The target was the T6SS immunity protein Tdi1 C-terminal domain-containing protein.

Its sequence: MTVEGFQLIGQRPMVEAMPAWAPRFPQFDLVFGYSDLGHTFLVNSQSGECAVLHPYRAAAKGYGAFADPAEFADRVLREQGFADHVLRTEHVARIRDLLGPLAPEQVYIATPYPFLGGSEAPDTYDTGELWTFLELVAQAQQLR

The starting antibody Fv: VH: QVQLQESGPGLVKPSETLSLTCTVSGFSVSRGFWHWVRQAPGKGLEWLGVILNGRSTEYNTPFTSRLTISVDTSKNQFSLKLSSVTAADTAVYYCARFNISSISHWGQGTLVTVSS VL: EIVLTQSPDFQSVTPKEKVTITCRASQSIFLLLHWYQQKPDQSPKLLIKHATTLESGIPSRFSGSGSGTDFTLTINSLEAEDAATYYCQQNVLFPPTFGQGTKLEIK

Co-folded model of the target and the binder:
């Protein structure tokens, strides 16, 4: 049971895993994790700079450089403010009670997307495959 | 594999309530988005409403005063009630599961005729 | 709510021809448009999801393109079994809406 609200994965090139997003954030080249709500954790393989991509805001917030994914998780992902406000662990717990736990590389998806007027009420979420979700939500935000 | 099947009366009198049930197999009705869609003879598809994860409902605006969608988890069914029907409500009624990720499962449809 | 307008309403086609059907949305729906095929007395069948992605088991002669407000379904070499009514659909906002349909008949 993943109470932390995130998973670390083997690093993958952004151009392969999330091609709609890679050109938007050229300062990062690898993705190494994700949250239950579809945030992704990005790194610059040369500098070690990490960021968190916010799928519904089409934005990435930088957190400086880290030695490895474990250090990033300890200093950023497990920090109380991040857990409360980005991972939204209490909110995710309510969603999980209704929809059940996520399989690997699945995420909870707000329906409709918040920027299209979705309420984010826990019973309005759906589940879906992370990489498909990232491509769809990017398209929903990149038009014009 | 998820399967959906509509059941209910094929004939309903004007002013009465149209009542249909969709029996779901292969997946729990308490999770997912469960829709009703209808198609009048020779016409296109018209979305009626949805029940989300067995709780919240959304109804198409013309139907908000007449339509109720509900779920019975013990029978793994969800249902449609449409009150005060007229001949304009004669249609094939489909139950369906679809969502933003484009999961798409449809029942075979059931014709309901509104006639005296 | 989002109105989807298809063109043409009806088309009589010869086998092996290339067929193009369009769908225009009243506001941007990005790539979140789906195409369904419906044969007489059958339920709708998903052909293409998210504008361009073929559903599993759908023949490769079907393809989709477009984004924003203008979308196209193409059948590259029509077969007799493709005679049906085709609908575009959006599920971006409630209510989900369908285009009015395009009926294809074989000459």
């Amino acid at each position: 049971m993943t109470v932390e609200g995130f998973q670390l994965i083997g690093q993958r090139p952004m151009v392969e895993a999330m091609p709609a997003w890679a050109p938007r954030f050229p300062q990062f080249d690898l993705v190494f994790g994700y949250s239950d709500l579809g945030h992704t954790f990005l790194v610059n393989s040369q500098s070690g700079e990490c960021a968190v991509l916010h799928p519904y805001r089409a934005a990435a917030k930088g957190y400086g450089a880290f030695a490895d994914p474990a250090e990033f998780a300890d200093r950023v992902l497990r920090e109380q403010g991040f857990a409360d406000h980005v991972l939204r662990t209490e909110h995710v717990a309510r969603i999980r009670d209704l929809l059940g736990p996520l399989a690997p590389e699945q995420v909870y998806i707000a329906t409709p997307y918040p920027f299209l007027g979705g309420s984010e009420a826990p019973d309005t979420y759906d589940t879906g495959e992370l990489w498909t979700f990232l491509e769809l939500v990017a398209q929903a935000q990149q038009l014009r | 594999q998820v399967q959906l099947q509509e059941s209910g009366p094929g004939l309903v009198k004007p002013s009465e309530t149209l009542s249909l049930t969709c029996t779901v197999s292969g997946f729990s009705v308490s999770r997912g988005f469960w829709h009703w869609v209808r198609q009048a003879p020779g016409k296109g598809l018209e979305w009626l409403g949805v029940i989300l994860n067995g709780r919240s409902t959304e109804y198409n605006t013309p139907f908000t005063s007449r339509l109720t969608i509900s779920v019975d988890t013990s029978k793994n069914q969800f249902s449609l009630k449409l009150s005060s029907v007229t001949a304009a409500d004669t249609a094939v009624y489909y139950c369906a599961r679809f969502n933003i990720s484009s999961i798409s499962h449809w029942g075979q449809g059931t014709l309901v005729t509104v006639s005296s | 709510e989002i109105v989807l307008t298809q063109s043409p309403d009806f088309q009589s086609v010869t086998p092996k021809e290339k067929v193009t059907i369009t769908c225009r949305a009243s506001q941007s729906i990005f790539l979140l448009l789906h195409w369904y095929q419906q044969k007489p007395d059958q339920s709708p069948k998903l052909l293409i999801k998210h504008a361009t992605t073929l559903e599993s088991g759908i023949p490769s002669r079907f393809s989709g393109s477009g984004s924003g407000t203008d979308f196209t379904l193409t059948i590259n070499s029509l077969e007799a079994e493709d005679a049906a009514t085709y609908y575009c659909q959006q599920n971006v906002l409630f209510p989900p809406t369908f285009g009015q349909g395009t009926k294809l008949e074989i000459k």

Every structure and binding outcome here was predicted by computation, not measured.

We begin with L:p.Phe30Trp in CDR-L1 (H: and L: mark the heavy and light chains, each numbered sequentially, and target residues have no prefix). The predicted verdict was reduced binding, so the starting design remained the parent, our best so far. L:Phe30 had nestled against Leu116, Gln139, Ala140 and Leu143. With tryptophan, the complex could not be modeled reliably, perhaps because the larger ring did not fit.

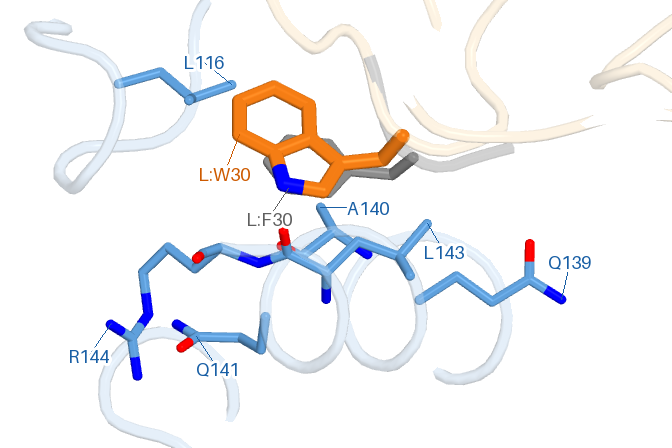
L:p.Phe30Trp, with the old side chain gray, the new one orange, and target residues including Leu116, Gln139, Ala140 and Leu143 blue. Here and below, any dashes link polar atoms that lie close in one sampled model; the text goes by what most predictions agree on, which may be fewer bonds.

Within CDR-H3, the H:p.Ser101Met substitution increased predicted affinity and was kept. Serine had only grazed Ile109, Thr127 and Gly128. Methionine lay against Ile109 and Gly128 and reached the helical residues Thr132, Phe133 and Leu136. Its long, flexible side chain probably covered this largely nonpolar patch better, although L:Phe30 lost touch with Leu143.

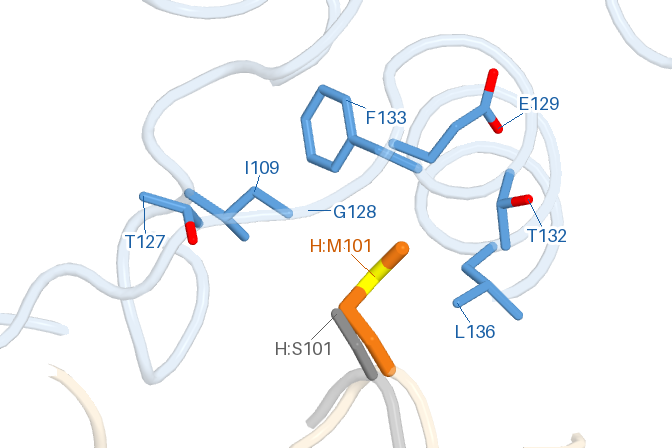
H:p.Ser101Met among target Ile109, Gly128, Thr132, Phe133 and Leu136.

The next variant, H:p.Asn53Gly in CDR-H2, was expected to bind far more weakly than the parent and was dropped. Asparagine had rested on Leu99 and hydrogen-bonded to the backbone of Asp123 and Tyr125. Glycine left no trustworthy pose, suggesting that the amide had anchored this loop.

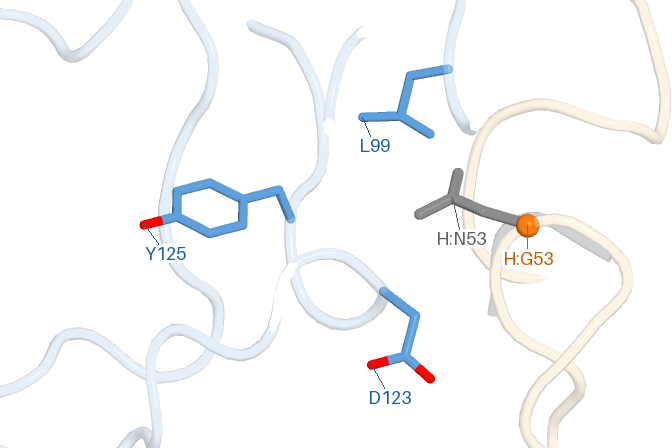
H:p.Asn53Gly beside target Leu99, Asp123 and Tyr125.

For predicted binding, H:p.Ser102Gly in CDR-H3 was beneficial, and it joined the parent. Neither residue touched the target consistently, so direct contact did not explain the gain. Glycine may have let the loop settle more comfortably. Elsewhere, L:Phe30 regained Leu143.

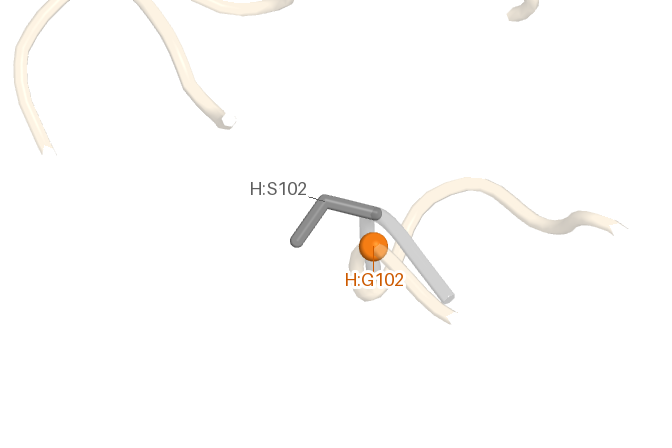
H:p.Ser102Gly, with no target residue near enough to draw.

The computed verdict on H:p.Arg31Tyr in CDR-H1 was reduced binding, and the parent stood. Arginine had leaned on Leu99 and hydrogen-bonded to its backbone. Tyrosine spread across Leu98, Leu99 and Gly100 without that bond. Despite the broader contact, a rigid, bulky ring apparently suited this helix end less well.

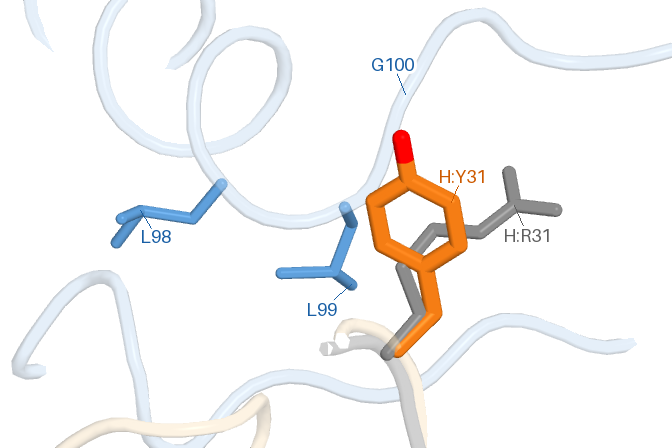
H:p.Arg31Tyr beside target Leu98, Leu99 and Gly100.

Within CDR-H2 and CDR-H3, the H:p.Ser56Met/H:p.Arg97Tyr pair sharply decreased modeled affinity and was discarded. Methionine traded serine's hydrogen bonds with Asp123 for contact with Thr124, while position H:97 only brushed Asp126 before and after. H:Leu52 also lost Thr124, H:Arg55 lost Asp123, and L:Leu32 lost Leu136. Depriving the aspartate of polar partners was a plausible cost, but neither substitution was tested alone.

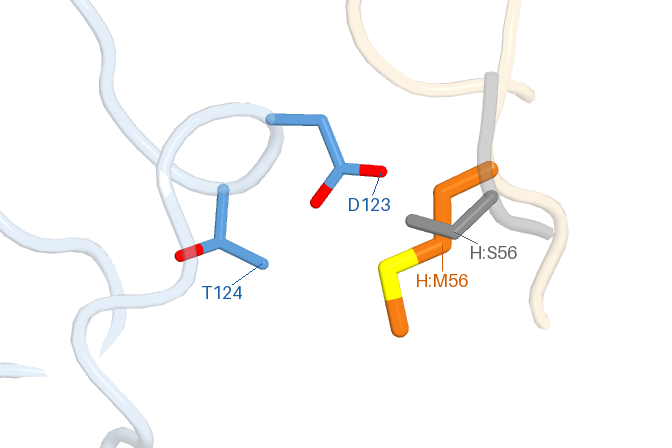
H:p.Ser56Met beside target Asp123 and Thr124.

The H:p.Ser28Leu/L:p.Phe94Trp variant was expected to bind more tightly than the parent, and both substitutions were carried forward. Position H:28, in CDR-H1, made no lasting target contact with either side chain. In CDR-L3, tryptophan sat against Pro112 as phenylalanine had. A broader aromatic face may have covered the proline better, though this trial could not assign the credit.

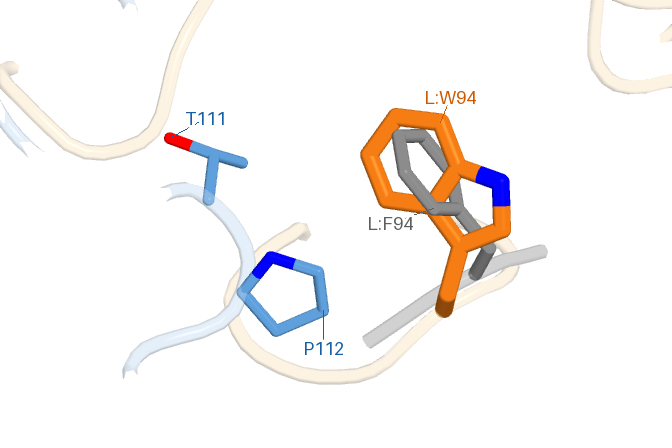
L:p.Phe94Trp near target Thr111 and Pro112.

For computed binding, H:p.Ile100Phe/L:p.Ile29Tyr was very harmful, and the parent was retained. The binder shifted on the target. Position H:100, in CDR-H3, left Tyr113 for a different surface that included Phe32, Val43 and Pro69. In CDR-L1, position L:29 went from skimming Leu143 to skimming Glu16, and L:Leu31 lost Gln139. Either new ring may have been too bulky for the original arrangement.

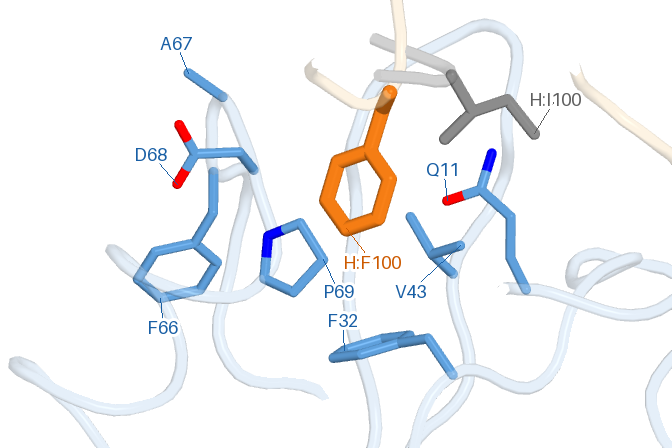
H:p.Ile100Phe, with the old binder laid onto the new pose, near target Phe32, Val43, Ala67, Asp68 and Pro69.

At the same positions, the predicted verdict on H:p.Ile100Met/L:p.Ile29Leu was essentially unchanged binding, so the pair was not adopted. Methionine kept Tyr113 and added Thr111, leucine still skimmed Leu143, and L:Leu32 lost Leu136. Aliphatic side chains seemed easier to accommodate here than the aromatic pair.

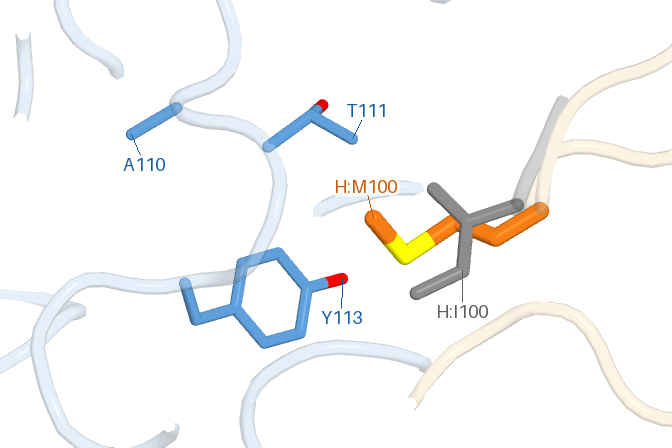
H:p.Ile100Met near target Ala110, Thr111 and Tyr113.

Within CDR-H2, the H:p.Leu52Arg substitution scarcely altered predicted affinity, and leucine stayed. Both side chains rested against Thr124. Arginine's hydrocarbon stem presumably stood in for leucine, while its charge brought no evident advantage.

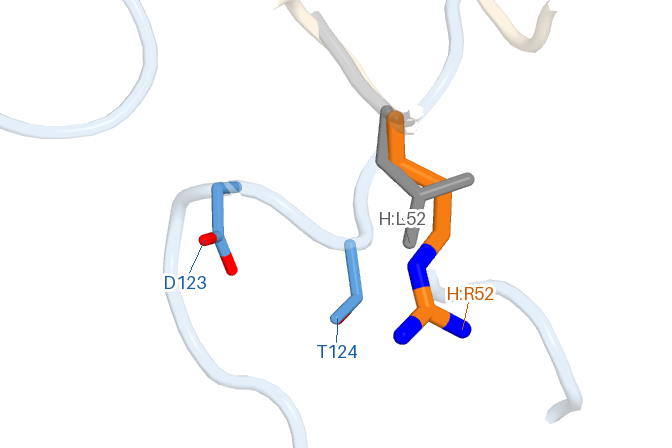
H:p.Leu52Arg beside target Asp123 and Thr124.

The L:p.His50Ala variant, in CDR-L2, was expected to bind far more weakly than the parent and was set aside. Histidine had pressed against the helical Leu136, which alanine could hardly reach. Trimming the ring to a methyl group probably left a gap beside that hydrophobic side chain.

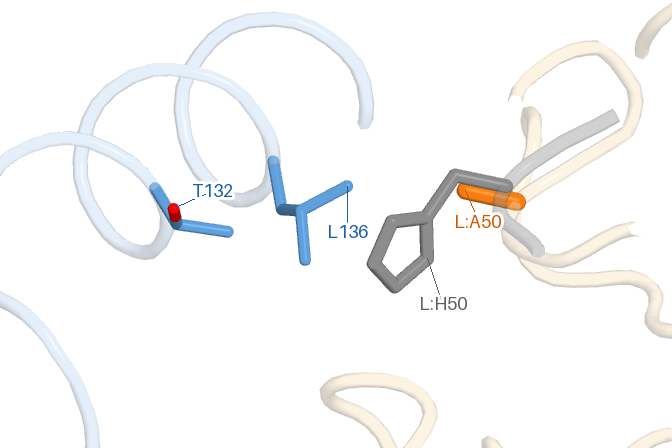
L:p.His50Ala near target Thr132 and Leu136.

For modeled binding, H:p.Phe33His/L:p.Val92Lys was strongly detrimental, and neither substitution was kept. In CDR-H1, phenylalanine had covered Thr111, Thr124, Tyr125 and Asp126. Histidine still lay against Thr111 and Asp126 but met Thr124 and Tyr125 through hydrogen bonds to their backbone. In CDR-L3, valine's contact with Leu143 gave way to lysine's with Leu116. Burying a more polar ring, placing a charge beside leucine, or both could have outweighed the new bonds.

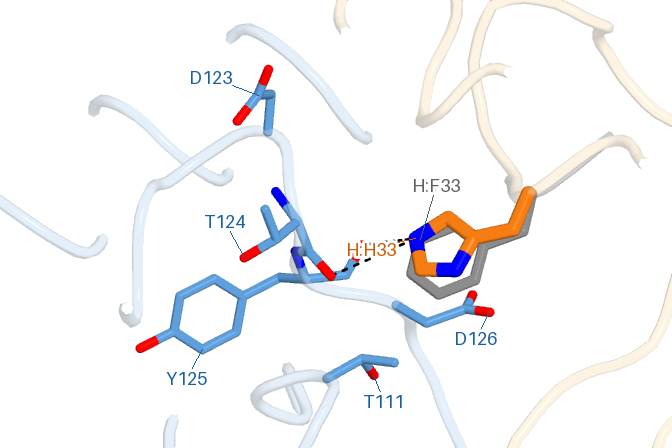
H:p.Phe33His among target Thr111, Thr124, Tyr125 and Asp126.

The computed verdict on H:p.Arg31Gly/L:p.Ile29Val was roughly unchanged binding, leaving the parent in place. Glycine gave up the hydrogen bond to Leu99 and only grazed it and Leu98, while valine lost isoleucine's faint touch on Leu143. Meanwhile, H:Asn53 gained packing against Leu98 and Asp123, and L:Leu32 against Tyr113, perhaps in compensation. Arginine's bond thus looked dispensable, so its loss alone was unlikely to explain the earlier tyrosine result.

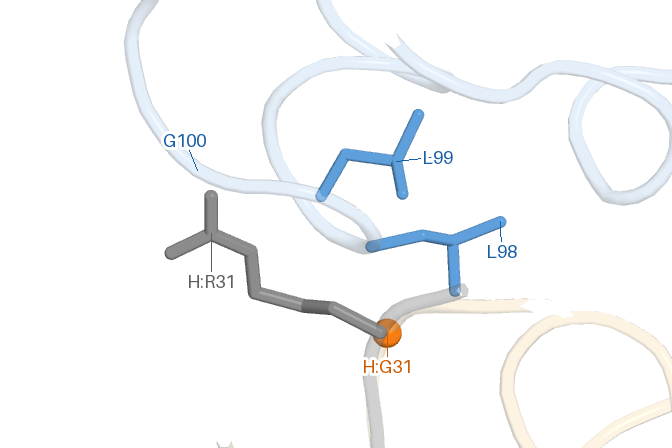
H:p.Arg31Gly beside target Leu98, Leu99 and Gly100.

Within CDR-L3, the L:p.Pro96Tyr substitution increased predicted affinity and was kept. Proline had made no stable contact, and tyrosine merely brushed Thr111. H:Asn99 gained packing against Asp126, while H:Met101 lost Phe133 and Leu136. These mixed changes offered no clear explanation, though replacing proline may have let the loops readjust.

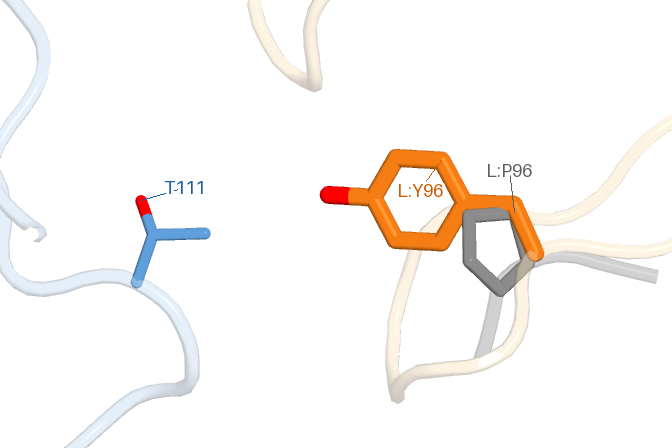
L:p.Pro96Tyr near target Thr111.

The best design overall therefore carried H:p.Ser28Leu/H:p.Ser101Met/H:p.Ser102Gly/L:p.Phe94Trp/L:p.Pro96Tyr. It was predicted to bind far better than the start, and its interface was modeled with confidence.

Its sequence: VH: QVQLQESGPGLVKPSETLSLTCTVSGFLVSRGFWHWVRQAPGKGLEWLGVILNGRSTEYNTPFTSRLTISVDTSKNQFSLKLSSVTAADTAVYYCARFNIMGISHWGQGTLVTVSS VL: EIVLTQSPDFQSVTPKEKVTITCRASQSIFLLLHWYQQKPDQSPKLLIKHATTLESGIPSRFSGSGSGTDFTLTINSLEAEDAATYYCQQNVLWPYTFGQGTKLEIK

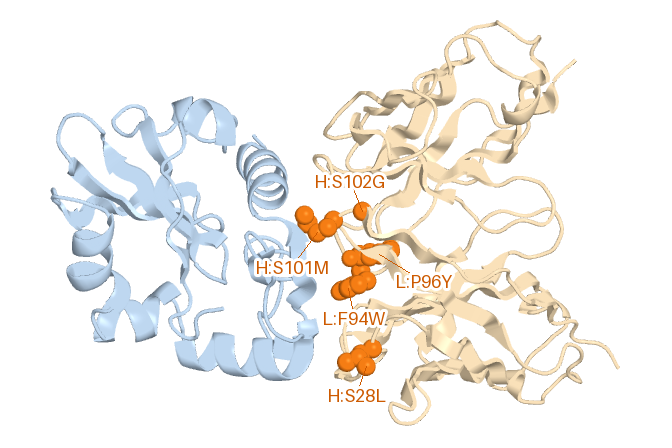
The whole final complex, with the target pale blue, the binder pale orange and the side chains that differ from the start as orange spheres.

So what did this target want from a binder? Along Asp123 to Asp126, the predictions favored small hydrogen-bonding partners, H:Asn53, H:Ser56 and H:Asn99, around the nonpolar ring of H:Phe33. On the more hydrophobic surfaces, they favored a long, flexible H:Met101 by Ile109, the ring of L:His50 on Leu136, phenylalanine at L:30 by Leu116 and Leu143, and an aromatic at L:94 over Pro112. They also preferred H:Gly102 and L:Tyr96, despite little or no direct contact, and allowed some latitude at H:52.

They disfavored shrinking H:Asn53 or L:His50, and placing tryptophan at L:30 or tyrosine at H:31. Judged only as pairs, they also argued against aromatics at H:100 and L:29, methionine at H:56 with tyrosine at H:97, and histidine at H:33 with lysine at L:92.